# Designing a nanobody against a VapC toxin

How does a binder hold a surface where acidic side chains sit beside a hydrophobic patch and an exposed strand? Charges and backbone groups need polar partners when they leave water, while hydrocarbon needs cover. That is the problem posed by this site on a type II toxin-antitoxin system VapC family toxin from Glycomyces.

Target sequence: MIFYMDSCALIKLIKSESESAALRAWMKGLGAEDAMATSELTELELTRTLTRHGYSAEEASERVNSTLDLLGVVEYTRVVLRTAISYRIQRLGTLDSIHLATAELFRFQLGAFVTYDKELTAAAEHQGLQVIAPGAA

Starting nanobody (VHH): QVQLVESGGGLVQAGGSLRLSCAASGSMFSIREMGWYRQAPGKQRELVAAIRRSGKTNYADSVKGRFTISRDNAKNTVYLQMNSLKPGDTAVYYCNLEIQGLWGLEEYWGQGTQVTVSS

All structures and binding changes here come from a model's prediction and assessment of each interface, not from measurement. Numbering is sequential along each chain, rather than by an antibody scheme.

Initially, Met28 and Ser30 in the binder's CDR1 loop pair with the target backbone, while Phe29 and CDR3's Leu102 cover the patch around target Phe106. Each trial changes the template, the best design so far.

1. What do Arg32Met, Gln100Asn and Leu102Ala do together? Binder Arg32 forms a salt bridge with target Asp69, Gln100 grazes the stretch around target Leu71, and Leu102 rests against target Ile2, Ala35 and Phe106. Computed binding goes down sharply. No reliable pose emerges; lost charge and lost hydrophobic bulk are both plausible causes.

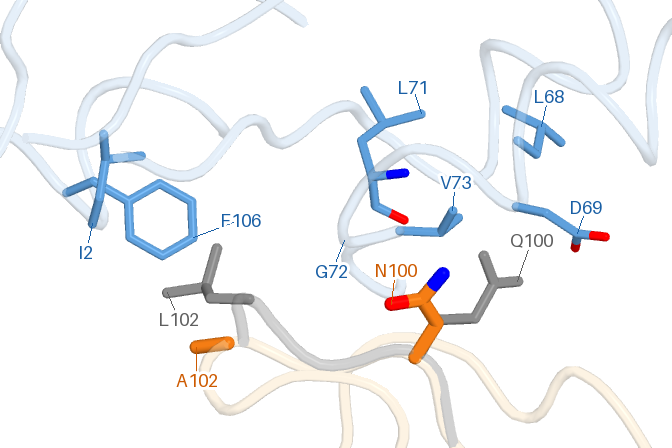
Gln100Asn and Leu102Ala on the template's pose, with old side chains gray, new ones orange, and target residues including Ile2, Asp69 and Phe106 blue. These views use one predicted model apiece and draw its polar contacts as dashes; the text goes by what most predictions agree on, which may be fewer bonds.

2. How does the binder respond to Ser30Trp, Arg52Thr and Trp103Leu? Ser30 pairs with target Val73, Arg52 in CDR2 brushes target Asp69, and Trp103 in CDR3 contacts target Ala35. Predicted binding is about level. The pose changes: Trp30 covers the hydrophobic patch, Thr52 hydrogen-bonds to target Asp69, and Leu103 has no lasting contact. Gains may offset losses, and the template stays.

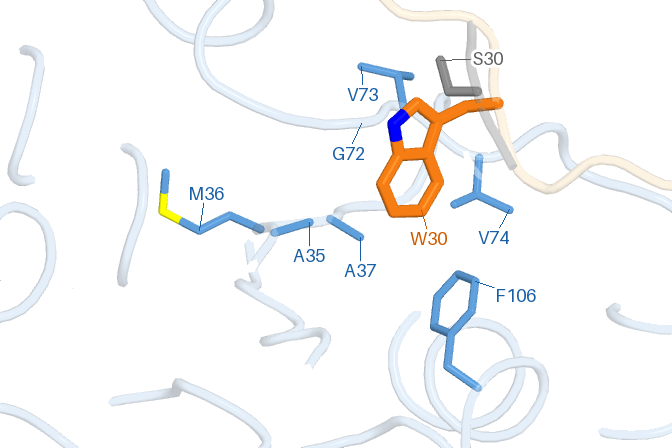
Ser30Trp, with the old binder overlaid on the new pose, near target Ala35, Val74 and Phe106.

3. What about Arg52Val alone, replacing the arginine that skims target Asp69? Computed binding hardly moves, and the change is not kept. Valine finds no consistent partner, suggesting that this template depends little on position 52.

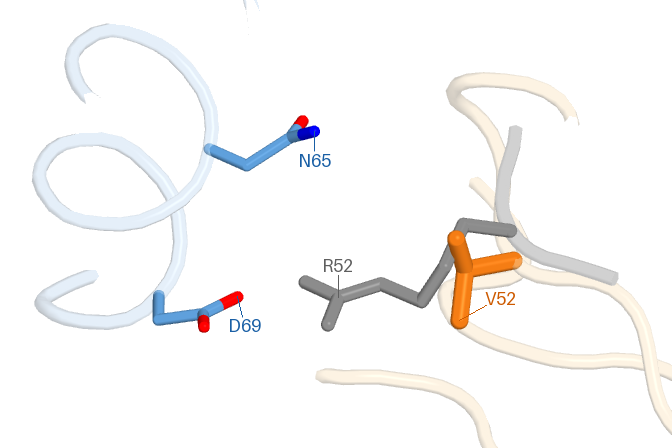
Arg52Val near target Asn65 and Asp69.

4. What happens with Leu102His, where leucine meets target Ile2, Ala35 and Phe106? The predicted loss is large. The binder cannot be placed reliably, probably because a polar ring suits this oily patch poorly.

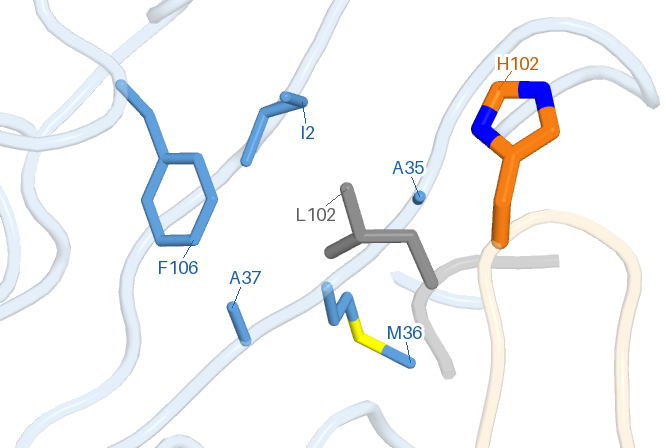
Leu102His on the template's pose, near target Ile2, Ala35 and Phe106.

5. How do Ser30Leu, Arg52Met and Gly101Val fare? Ser30 bonds to target Val73, while Arg52 and CDR3's Gly101 lightly touch target Asp69 and Gly72, respectively. The combination is predicted to impair binding severely. No dependable pose remains; crowding along the target strand is possible, but no single change can be blamed.

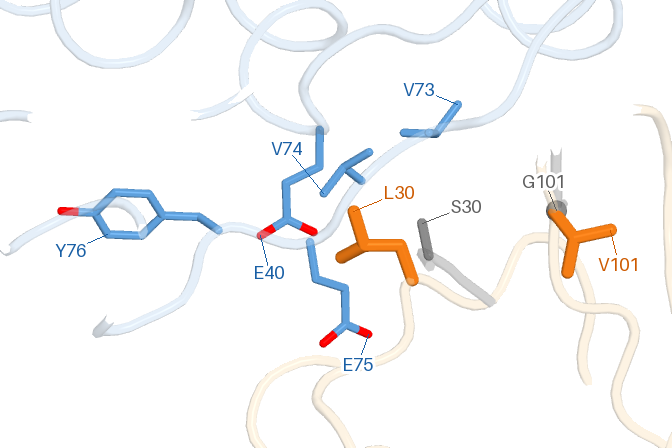
Ser30Leu and Gly101Val on the template's pose, near target Glu40, Val73 and Glu75.

6. Does Leu102Ile, reshaping the side chain against target Ile2, Ala35 and Phe106, make a difference? Computed binding holds steady, and leucine stays. Isoleucine still reaches Ile2 and Phe106, and binder Arg53 gains a salt bridge with target Asp69. Either hydrocarbon shape seems acceptable.

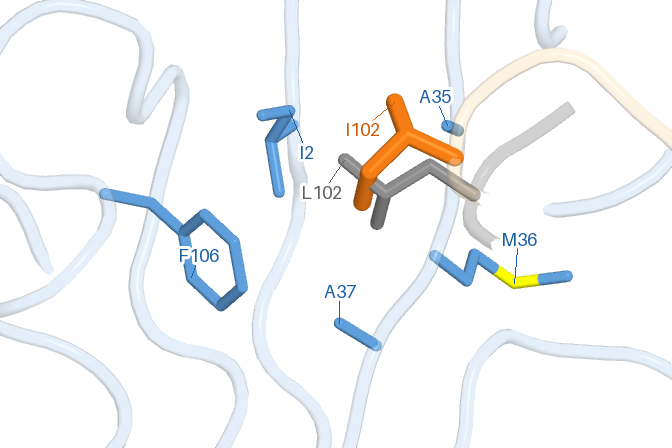
Leu102Ile beside target Ile2, Ala35 and Phe106.

7. What does Ser30Thr do where serine pairs with the backbone of target Val73? Computed binding goes up, making this the template. Threonine keeps that pairing, adds a hydrogen bond to the same backbone, and nestles against target Glu40, Val73 and Glu75. Binder Gln100 also settles against target Leu71. The extra methyl probably fills space while helping to orient the hydroxyl.

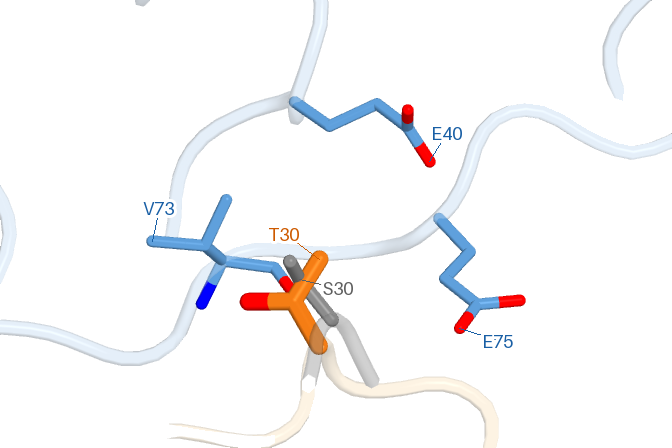
Ser30Thr with target Glu40, Val73 and Glu75.

8. What follows from Thr30Val, Arg52Leu and Arg53Leu? Thr30 bonds to target Val73, both arginines graze target Asp69, and Arg53 also skims target Asn65 and Leu68. A large predicted loss results. The model finds no convincing pose, perhaps because a hydroxyl and positive charges vanish together beside an acidic surface.

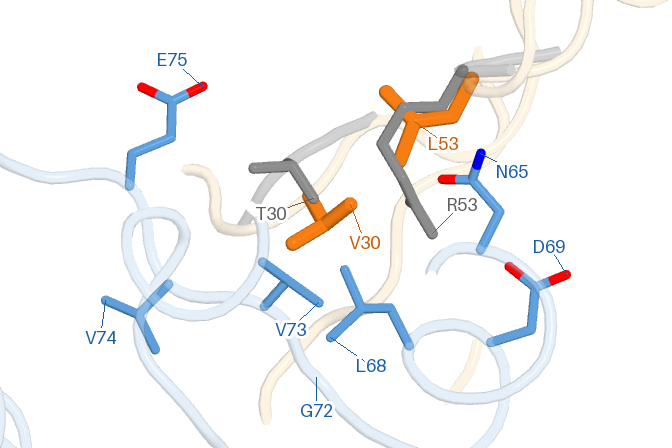
Thr30Val and Arg53Leu on the template's pose, near target Asn65, Asp69 and Val73.

9. How does Gln100Arg play out? The glutamine now hydrogen-bonds to the backbone of target Asp69 and Leu71. The change is predicted to improve binding and joins the template. Arginine forms a salt bridge with target Asp69, hydrogen-bonds to Asn65, lies against Leu68 and pairs with the Val73 backbone. Binder Gly101 gains a backbone bond to target Gly72, though framework Asn76 loses its bond to target Glu75. A long, positive side chain likely suits this partly acidic, partly oily helix.

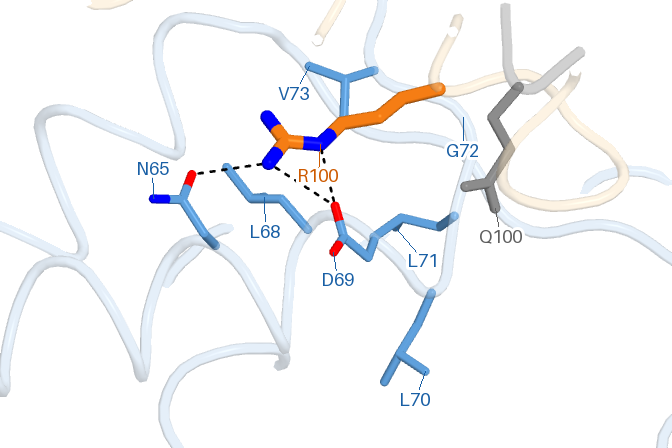
Gln100Arg with target Asn65, Leu68, Asp69 and Val73.

10. Does Asn58Asp matter, at a CDR2 position without regular target contact? Predicted binding is essentially unchanged, so the template stands. Aspartate finds no partner either, and binder Trp103 loses touch with target Glu33 and Ala35 at little apparent cost.

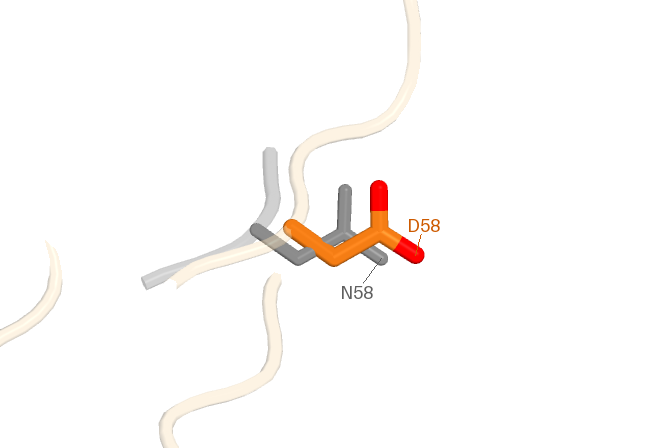
Asn58Asp, with no target residue close enough to draw.

11. What comes of Gly101Leu, where glycine's backbone bonds to target Gly72? Computed binding goes down. That bond disappears, as does binder Met28's contact with target Val74, although binder Asn76 regains target Glu75. Glycine's small size or flexibility may let the backbones meet.

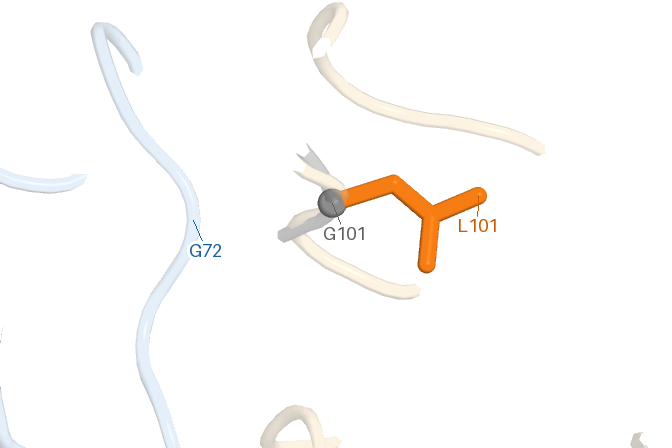
Gly101Leu beside target Gly72.

12. How does Leu102Arg compare with a leucine that now contacts target Ile2 and Ala35? It brings a predicted loss. Arginine reaches the same residues, so contacts alone do not explain this; placing a charge against hydrocarbon is a likely cost.

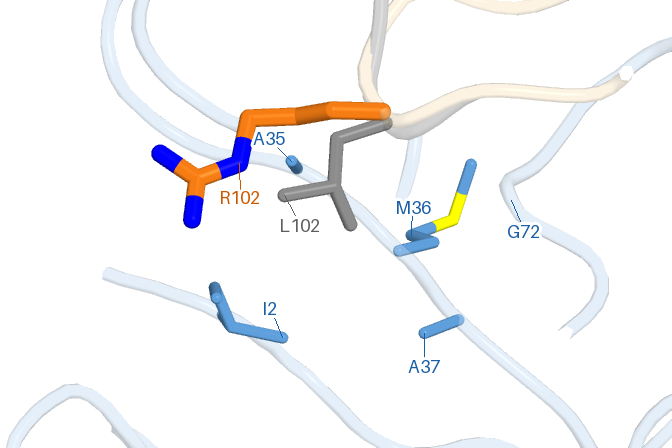
Leu102Arg near target Ile2, Ala35 and Gly72.

13. And Leu102Asn, replacing the same leucine against target Ile2 and Ala35? This is predicted to impair binding. Only the Ala35 contact survives, suggesting that asparagine is too small and polar for the patch.

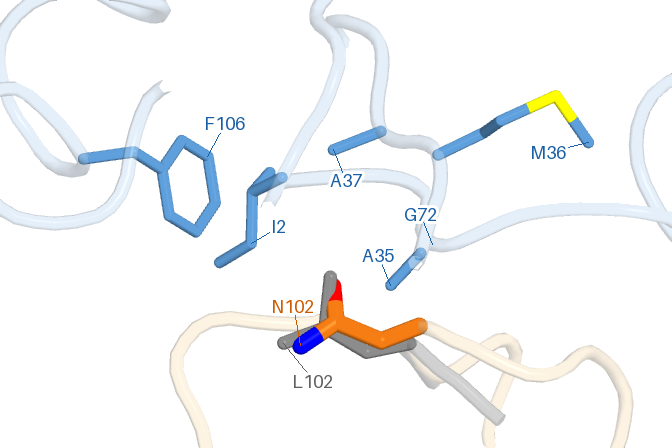
Leu102Asn near target Ile2, Ala35 and Phe106.

14. What is the effect of Ile31Pro and Glu33Gly in CDR1, with Thr57Ile in CDR2? None of the original residues consistently touches the target. The result is a predicted gain, and all three enter the template. The replacements make no steady contact either, but binder Arg53 leaves target Glu40 for a salt bridge with Asp69, a hydrogen bond to Asn65 and contact with Leu68. Binder Arg100 loses its bond to target Asn65, and Thr30 sits less snugly against target Val73. Loop reshaping or removal of a negative charge could be responsible, but the contributions cannot be separated.

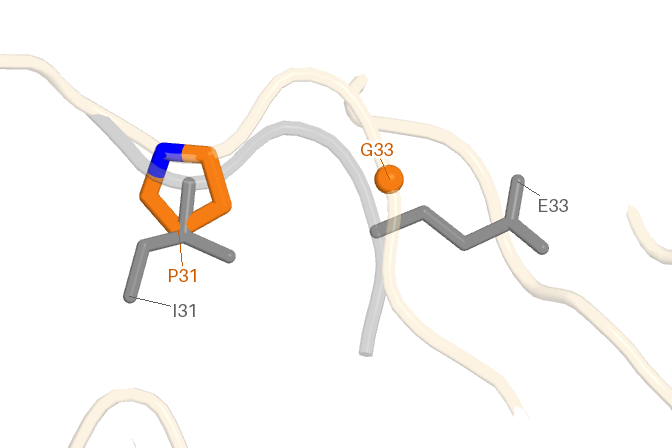
Ile31Pro and Glu33Gly, with no target residue within drawing range.

15. What does Ser27Asp do, where the CDR1 serine just reaches target Glu75? Computed binding goes down steeply. Aspartate stays in glancing contact, while binder Arg53 loses a hydrogen bond to target Asn65. Repulsion from Glu75 is plausible, though so light a contact hardly explains the size of the drop.

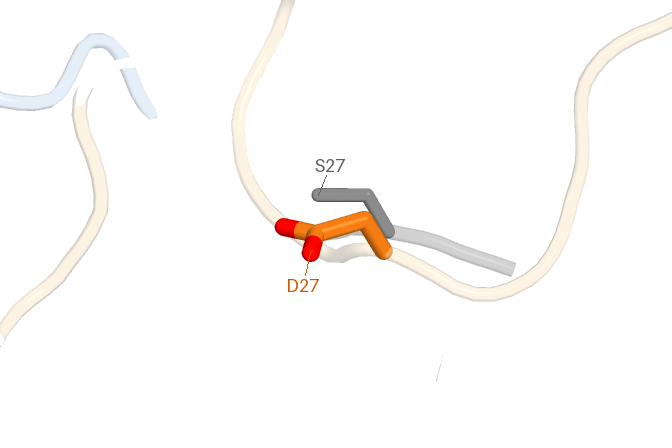
Ser27Asp, with no target residue near enough to show.

16. How does Asn58Asp behave in the current template, where asparagine still lacks a target partner? Computed binding stays about the same, and the change is dropped. Aspartate also makes no lasting contact, consistent with a position outside the interface.

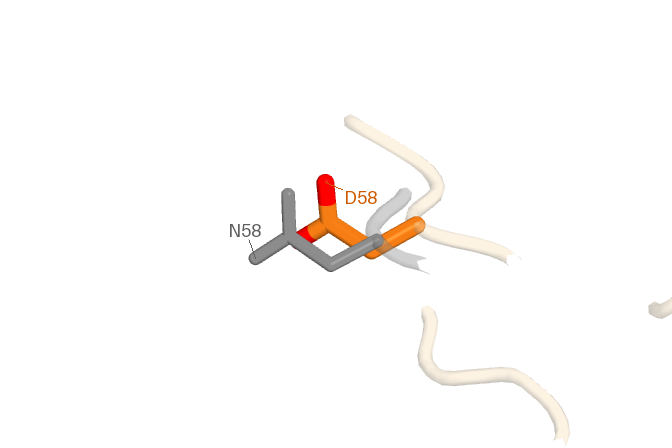
Asn58Asp, with no target residue close enough to appear.

The best design comes from trial 14 and carries Ser30Thr, Ile31Pro, Glu33Gly, Thr57Ile and Gln100Arg. Its predicted binding is far better than the starting design's, with moderate confidence in the modelled interface.

Final sequence: QVQLVESGGGLVQAGGSLRLSCAASGSMFTPRGMGWYRQAPGKQRELVAAIRRSGKINYADSVKGRFTISRDNAKNTVYLQMNSLKPGDTAVYYCNLEIRGLWGLEEYWGQGTQVTVSS

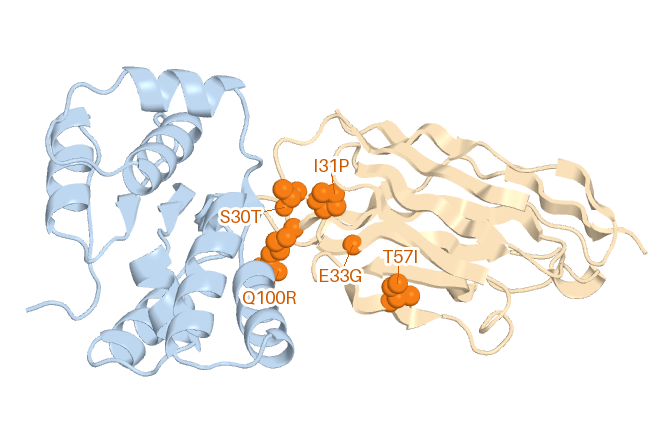
The final complex, with the target pale blue, the binder pale orange and side chains that differ from the start as orange spheres.

What does this target want from a binder? The predictions favor backbone pairing from binder Met28 and Thr30 to target Glu75 and Val73, with threonine adding a hydrogen bond. They favor hydrophobic cover from binder Met28, Phe29 and Leu102 around target Phe106, with isoleucine tolerated at 102 and binder Trp103 resting by target Ala35.

Near the acidic helix, they favor positive side chains. In the final model, binder Arg32, Arg52 and Arg53 all form salt bridges with target Asp69. Arginine is also preferred to glutamine at binder position 100, although it ends up lying against target Leu71. Binder Pro31, Gly33 and Ile57 are supported only as a group. The predictions argue against polar or charged residues at binder position 102, bulk at 101 and aspartate at 27.